# Fitting a minibinder to a VanZ family protein

The starting design is a 64-residue minibinder made of two helices joined by a loop. Its target is a VanZ family protein from unclassified Ignavibacteriota.

Target sequence: MYRMIYFIPWLLFSLSIIYLSHQEKIEFLDNAFYLSDKLLHFVAYFFYGLTIQFALINSTNYNKRKYYLIVIIIGSSFGISDEIHQYFIEGRSSDIFDWVADTLGIFTSLFLKNLVLWIKNRVGLLLN

Starting design: DKLEFALRIHEILQEIADKFLEFVYEIGKKSGFKHPEKAYRYQKHQADVLVSLITFFIYFVLNQ

The predicted pose of the binder on its target:
Amino acid sequence: MYRMIYFIPWLLFSLSIIYLSHQEKIEFLDNAFYLSDKLLHFVAYFFYGLTIQFALINSTNYNKRKYYLIVIIIGSSFGISDEIHQYFIEGRSSDIFDWVADTLGIFTSLFLKNLVLWIKNRVGLLLN
Amino acid sequence: DKLEFALRIHEILQEIADKFLEFVYEIGKKSGFKHPEKAYRYQKHQADVLVSLITFFIYFVLNQ
Repeated sequence: MYRMIYFIPWLLFSLSIIYLSHQEKIEFLDNAFYLSDKLLHFVAYFFYGLTIQFALINSTNYNKRKYYLIVIIIGSSFGISDEIHQYFIEGRSSDIFDWVADTLGIFTSLFLKNLVLWIKNRVGLLLN
Repeated sequence: DKLEFALRIHEILQEIADKFLEFVYEIGKKSGFKHPEKAYRYQKHQADVLVSLITFFIYFVLNQ
């Protein structure tokens, strides 16, 4: 069984988020740019949560509570460390609402795990 | 096939992302944001990377 391959999407998302966090940040996002930045955080971490879930579903037999805790802990810890990293680079206070968007994305992904499985099954039926 | 489906999704997501960011650019510019072109390029790059990652994830899931 190739259990390690189920972690590949999670690894690529992690590396890509780290890469994007090293991009030169615009000091003040205001109005629509601020809101679209929060949406990008939400969408990125929503899918990040799905990649963690994909890895766990295919590699572990964790019960429901442990499964949710691991996803939340990994996702939120990654978001926290990204904000800490940005704080030291930019020399300014981090934006707590980036964290809120990150955490909401992770949390939302837990409620939509069946959507990922449904999409896989439906596309598989159409291609078979 | 599975690759063709993933590429169609990529095109759709990319189009949606580009249209959305163009809309955000126009609103931000009208509101007097100091560096609207820089903000657009910054967010465009992030969105491009994200769309590519989502497409890869969908393709990877389909092949499992």

The binder's second helix makes most of the contacts. Its early turns meet the target's Y19, L20 and Q23 to I26, while its later turns lie on a largely nonpolar surface that includes the target's P9, L12, F13, F47 and F54. The binder's first helix and loop gather around the target's A32, F33 and S36. All structures and binding outcomes here come from computation, with nothing measured.

## The far end of the second helix

What happens with L53I/I54F/F57L, which keeps three positions hydrophobic but changes their shapes? The binder's L53 rests on target L12, F13 and S16, its I54 on target F47, and its F57 on target P9, L50, T51 and F54. Predicted affinity decreases sharply. The isoleucine loses target L12, and the new leucine contacts target P9, L12 and F13, leaving the ring's other partners behind. Shape probably matters here as well as hydrophobicity.

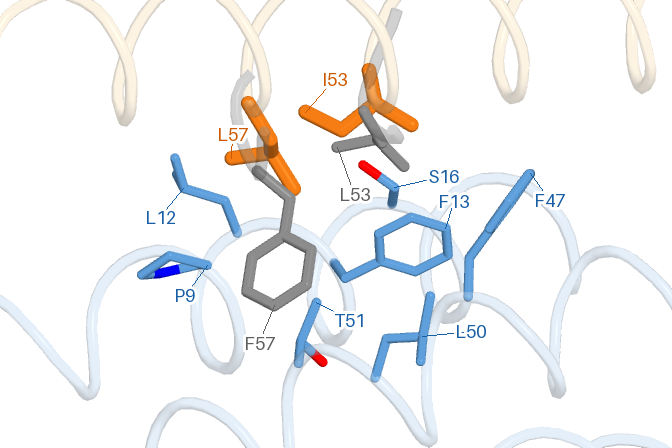
F57L and L53I near target P9, L12, F13, S16, L50 and T51, with old side chains gray, new ones orange and target residues blue. In every panel, a dashed line is a polar contact in that particular model; only those that persist from model to model count as bonds in the text.

How does F5Y/K29G/F60Y fare? The binder's F5 touches target V123, its K29 has no steady partner, and its F60 covers target I5, I8, P9 and F54. Predicted affinity hardly moves, so the starting design remains the running best. The binder's Y5 shifts to target L127, and its Y60 keeps the ring's contacts while adding a hydrogen bond to the backbone of target I5. That bond brings no net gain in this combination.

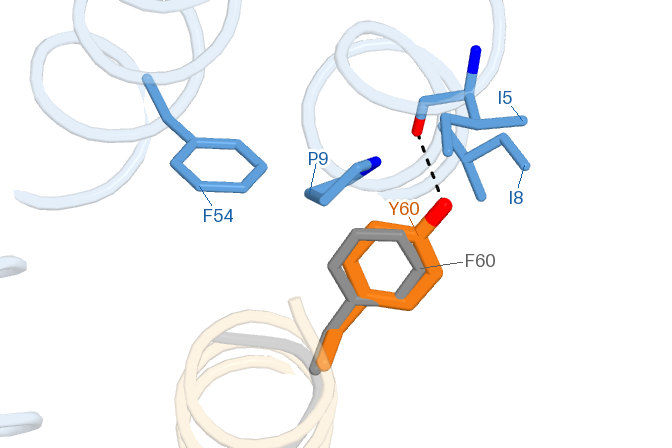
F60Y beside target I5, I8, P9 and F54.

What about S31K/F57R/F60P? The binder's S31 only grazes target N31, while its F57 and F60 share target P9 and F54. This variant is expected to be a much weaker binder, and it cannot be placed on the target with confidence. Arginine brings a charge to a nonpolar patch and proline tends to break helices, so either could be responsible.

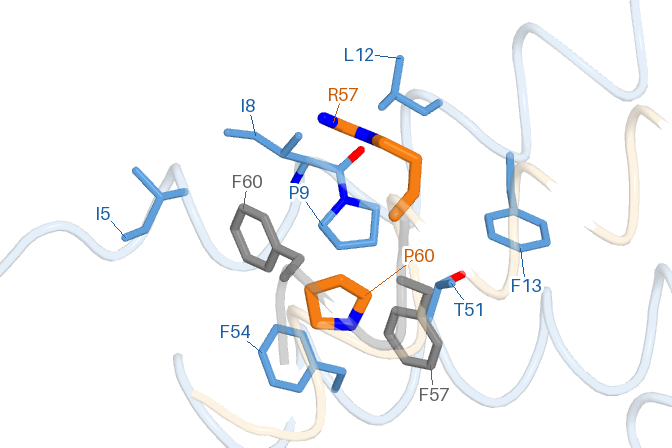
F57R and F60P, laid onto the earlier pose, near target I5, I8, P9, T51 and F54.

## The loop and the start of the second helix

What does F33E/H35E/Q46H do? The binder's F33 lies against target L29, D30 and F33, its H35 has no steady contact, and its Q46 touches target L20. The result is level with the running best by the score. The binder's E33 keeps the same neighbors and hydrogen-bonds to the backbone of target L29 and D30, while its H46 adds target Q23. Polar contacts can apparently stand in for the loop's ring.

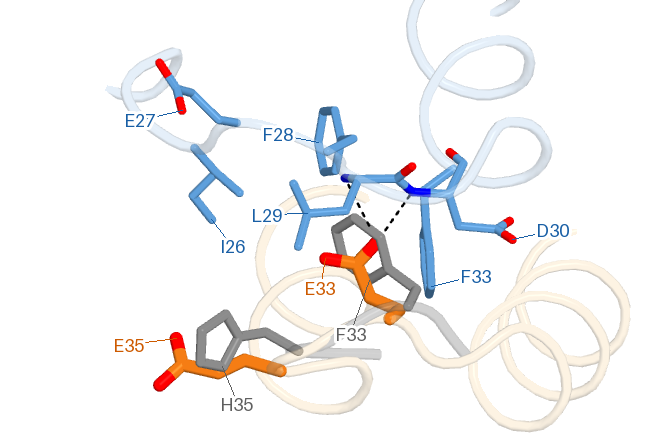
F33E and H35E beside the target's I26 to D30 and F33.

Now take F33N/P36L/H45T, which changes that same ring, the binder's P36 on target F33, and its H45, which hydrogen-bonds to target Y19 and touches Q23. Which way does it go? Computed binding stays about the same. The binder's N33 holds only target D30, its L36 stays on target F33, and its T45 loses the bond to Y19. That bond seems dispensable, though a new one from binder S31 to target D30 may compensate.

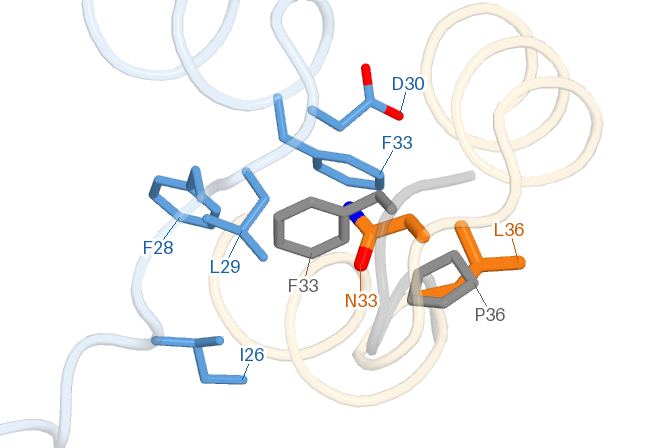
F33N and P36L near target I26, F28, L29, D30 and F33.

What follows from K2L/Y42V/Q46L? The binder's K2 brushes target L127, its Y42 spans target Q23 to I26, and its Q46 meets target L20. The combination is computed to be strongly unfavorable and yields no reliable pose. Two polar side chains have become nonpolar beside a partly polar stretch of the target, and valine is a modest helix former, but the cause cannot be isolated.

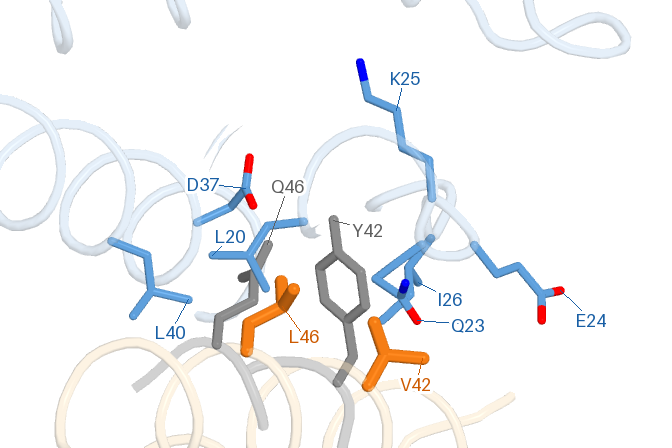
Y42V and Q46L near the target's L20, Q23 to I26, D37 and L40.

## The binder's two ends and its middle

Where does K2W/F5W/F60I land? The binder's K2 and F5 lie by target L127 and V123 respectively, and its F60 sits on the patch around target P9. The variant is about as good a predicted binder as the running best. Neither tryptophan finds a steady partner, while the isoleucine keeps target I5, P9 and F54. The contacts near the binder's N-terminus probably contribute little.

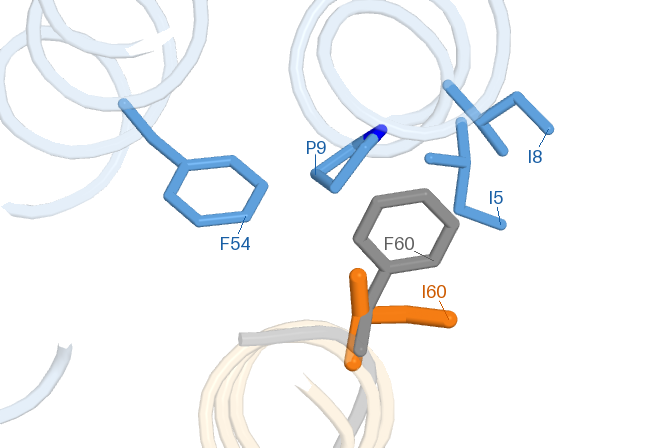
F60I with target I5, I8, P9 and F54.

And Q43R/L50H/F60Y? The binder's Q43 hydrogen-bonds to target S36 and the backbone of target F33, its L50 nestles against target V43 and A44, and its F60 covers target P9 and its neighbors. Predicted affinity decreases steeply, with no dependable pose. Since F60Y was tolerated earlier, suspicion falls on the other two replacements. Arginine may not fit the glutamine's bonding geometry, and histidine puts polar atoms against a nonpolar surface.

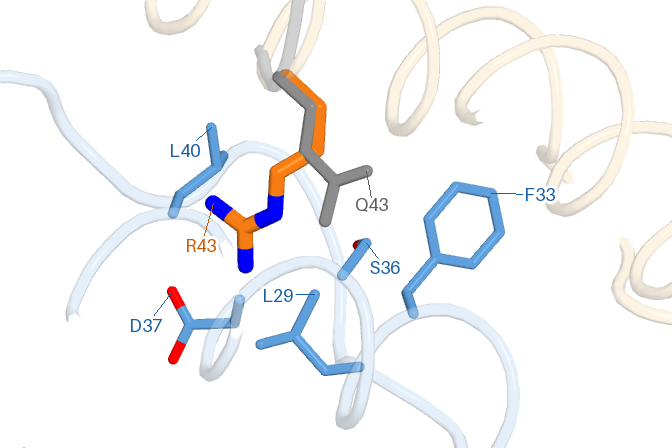
Q43R near target L29, F33, S36, D37 and L40.

What comes of G28A/H45F/F60R? The binder's G28 skims target A32 and F33, its H45 bonds to target Y19, and its F60 lies on the P9 patch. The variant is inferior by the score and adopts a different pose. Binder positions 28 and 45 make no steady contact, and the arginine lies against target Y62. A charge may suit the original patch poorly, though the other replacements could also drive the move.

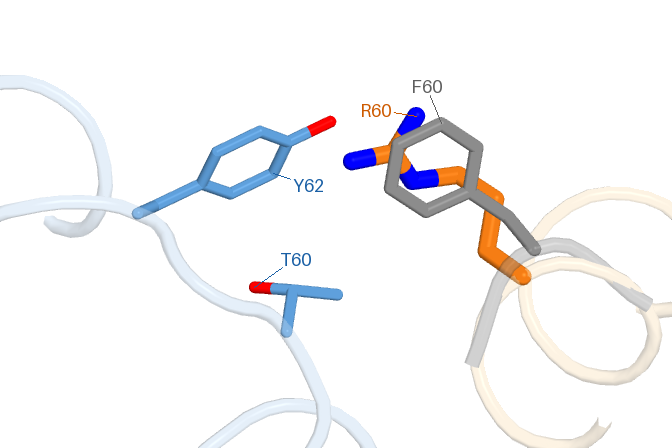
F60R near target T60 and Y62, with the old binder laid onto the new pose.

How does Y42L/H45V/L53H compare? The binder's Y42 lies along target Q23 to I26, its H45 against target Y19 and Q23, and its L53 against target L12, F13 and S16. This is a far poorer predicted binder, with no trustworthy placement. A polar ring in place of the well-packed leucine is a plausible cause, particularly as binder position 45 has already tolerated a smaller side chain.

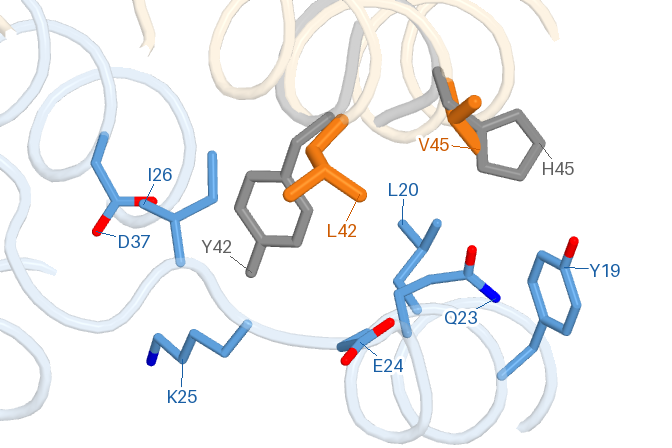
Y42L and H45V, laid onto the earlier pose, near the target's Y19, L20 and Q23 to I26.

## Around the target's loop and P9 patch

What is the effect of V24K/F33W/F60M? The binder's V24 sits among target A32, F33 and S36, its F33 meets target L29, D30 and F33, and its F60 rests on the P9 patch. Predicted affinity decreases. The lysine hydrogen-bonds to target S36 but gives up the valine's packing, the tryptophan touches target D30 and A32, and the methionine keeps only target P9 and F54. The binder's F20, I27 and P36 each lose a contact too, suggesting that the lysine may unsettle this nonpolar cluster.

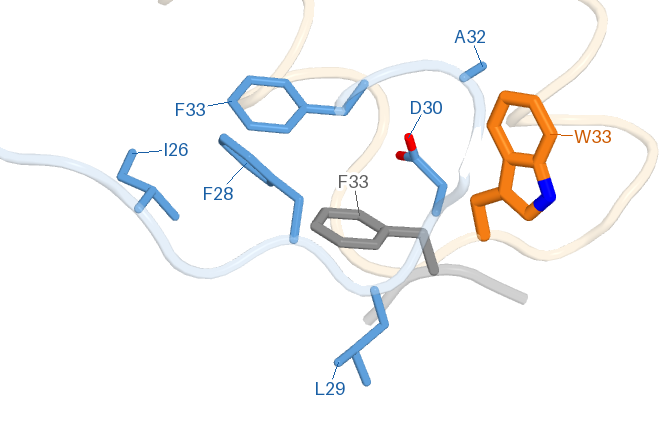
F33W beside target I26, F28, L29, D30, A32 and F33.

What about P36A/Y42I/F60Y? The binder's P36 touches target F33, its Y42 covers target Q23 to I26, and its F60 contacts target I5, I8, P9 and F54. This design is expected to be a stronger binder and becomes the running best, carrying all three replacements forward. The alanine only grazes target F33, the isoleucine holds target E24 and I26, and the tyrosine again bonds to the backbone of target I5. The binder's Y25, S31 and H35 also gain contacts. Since F60Y came with no gain earlier, a subtle resettling around the loop may contribute.

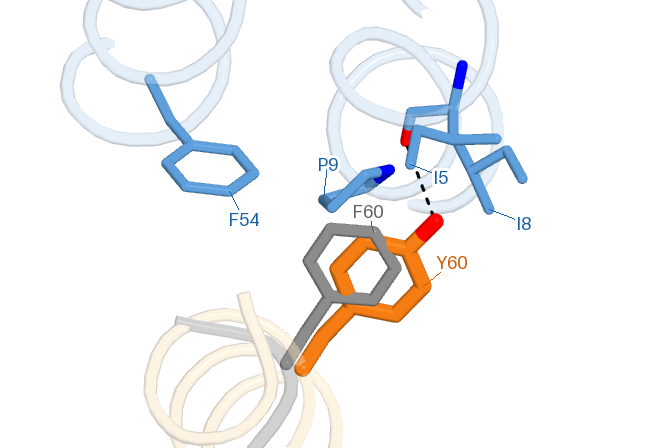
F60Y among target I5, I8, P9 and F54.

Starting from this design, what does I12E/K19R/F33Y do? The binder's I12 and K19 have no steady partners, and its F33 still lies on target L29, D30 and F33. Predicted affinity is essentially unchanged. The first two positions remain out of contact. The tyrosine keeps the ring's neighbors and bonds to the backbone of target F28, without a net benefit.

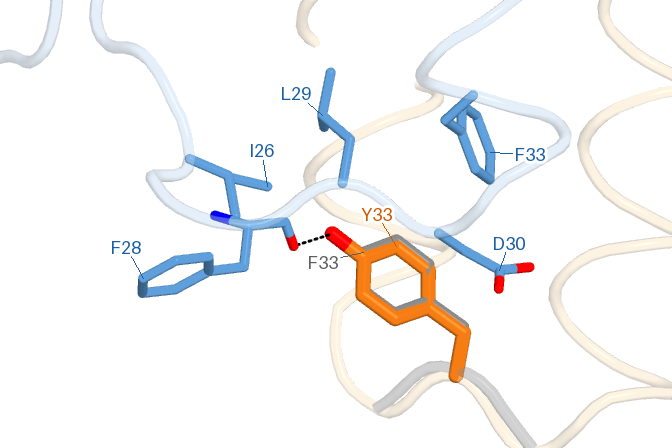
F33Y near target I26, F28, L29, D30 and F33.

How does F5R/F33W/Y60A turn out? The binder's F5 now touches target V123 and L127, its F33 meets the target's loop, and its Y60 both covers the P9 patch and bonds to target I5. The variant ties with the running best by the score. The arginine has no steady contact and the alanine keeps only target F54, but the tryptophan spreads over target I26, F28, L29, D30 and F33. Gains at the loop may offset the losses, or position 60 may simply be forgiving.

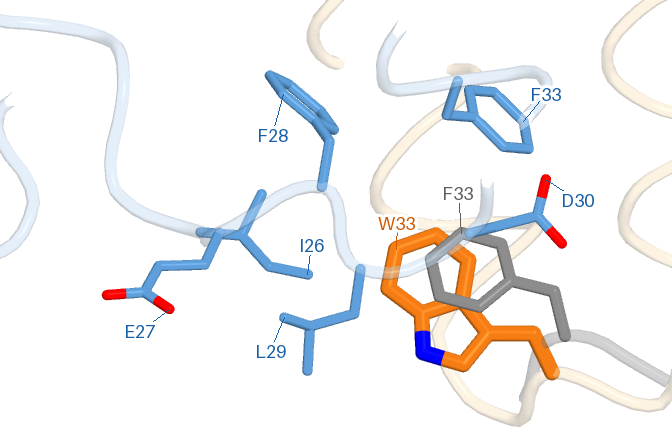
F33W beside the target's I26 to D30 and F33.

## The first helix and its neighbors

What happens with V24I/I27L/K38R? The binder's V24 meets target A32, F33 and S36, its I27 meets target A32, and its K38 touches target I26 and forms a salt bridge with target E24. Computed binding is about the same. Both aliphatic replacements keep their partners, while the arginine retains I26 and loses the salt bridge, which therefore seems to matter little.

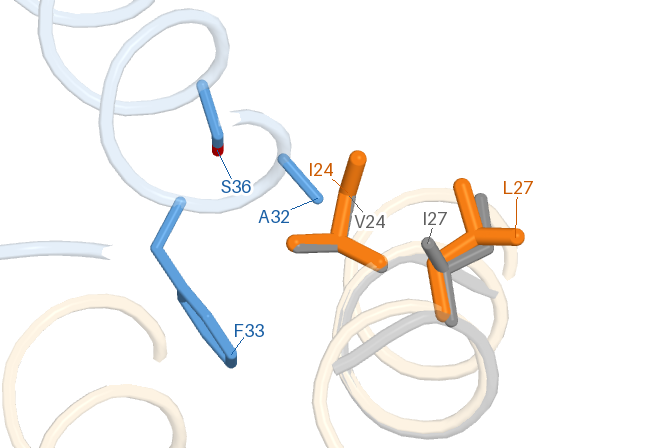
V24I and I27L against target A32, F33 and S36.

Then consider V24Y/L53Y/L62Y. The binder's V24 is tucked against target A32, F33 and S36, its L53 against target L12, F13 and S16, and its L62 barely reaches target V123. How do three tyrosines fare? They are computed to be highly unfavorable, and the pose changes. In order, they now meet target Y19, target W10, and target R3 and F7. The rings at binder positions 24 and 53 are probably too bulky for the original sites.

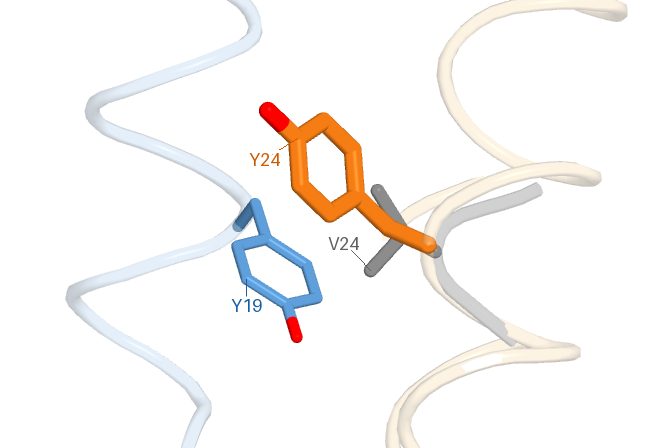
V24Y beside target Y19, with the old binder laid onto the new pose.

## The loop and the second helix

What does D1S/F33Y/H35K bring? The binder's D1 has no steady partner, its F33 contacts target L29, D30 and F33, and its H35 touches target I26. Predicted affinity increases, and all three replacements enter the running best. The tyrosine now bonds to the backbone of target E27, while the binder's A39 and Q43 gain target F28. Neither the serine nor the lysine makes steady contact. F33Y brought no gain in an earlier round, so the lysine may help position the loop, perhaps aided by the acidic target residues nearby.

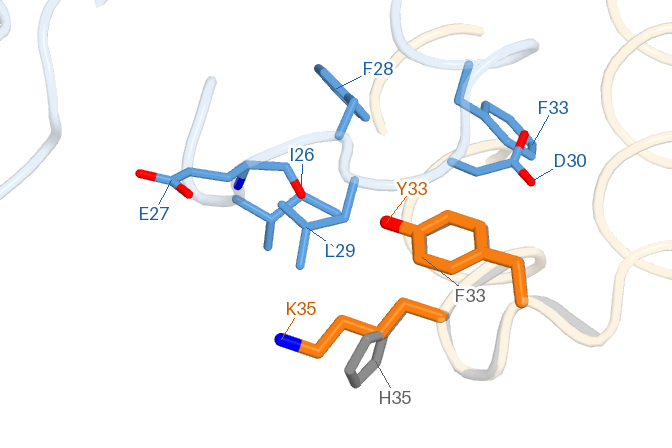
F33Y and H35K near the target's I26 to D30 and F33.

What if Y33F/I42Y/Y60F restores three original side chains? The binder's Y33 and Y60 bond to the backbone at target E27 and I5 respectively, and its I42 touches target I26. The result is a poorer predicted binder. Both hydrogen bonds vanish, although the binder's Y42 reaches target Q23, K25 and I26. The two hydroxyls and the isoleucine appear useful as a set, but their shares cannot be separated.

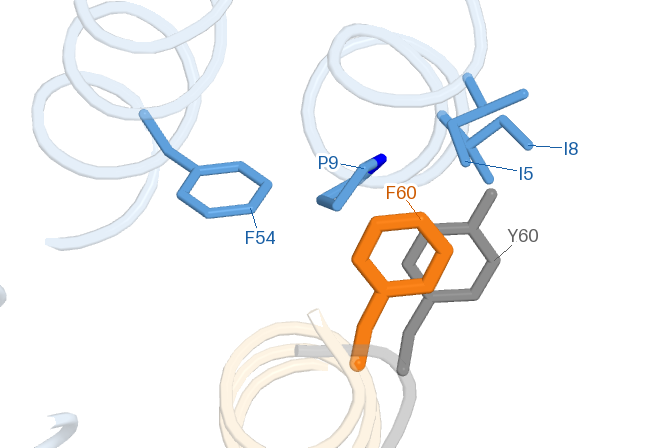
Y60F beside target I5, I8, P9 and F54.

## What the target wants

The best design overall carries D1S/F33Y/H35K/P36A/Y42I/F60Y. It is expected to be a much stronger binder than the starting design, and its interface is predicted with confidence.

Final design: SKLEFALRIHEILQEIADKFLEFVYEIGKKSGYKKAEKAYRIQKHQADVLVSLITFFIYYVLNQ

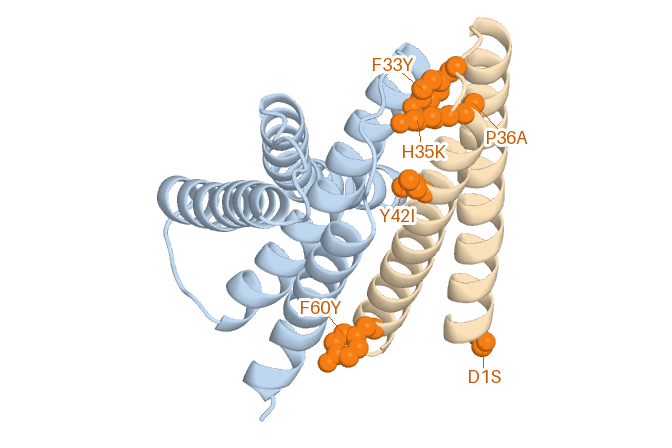
The final complex, with the target pale blue, the binder pale orange and side chains that differ from the start as orange spheres.

The predictions favor keeping the nonpolar face of the binder's second helix: L50 against target V43 and A44, L53 against target L12 and F13, I54 against target F47, and F57 reaching from target P9 to F54. They also favor keeping the binder's Q43, with its bonds to target S36 and the F33 backbone, and a compact valine or isoleucine at binder position 24.

At the edges, the favored combination has tyrosines at binder positions 33 and 60, each able to pack and to bond with the target's backbone, alongside alanine at 36, lysine at 35 and isoleucine at 42. Positions 33 and 60 accept several side chains, and the binder's N-terminal residues appear to contribute little contact.

Because replacements always came in groups, the cautions are inferences. The predictions disfavor charged or polar side chains at binder positions 50, 53 and 57, lysine or tyrosine at 24, arginine at 43, and proline or arginine at 60. Even hydrophobic swaps along the second helix look risky when they change its shape.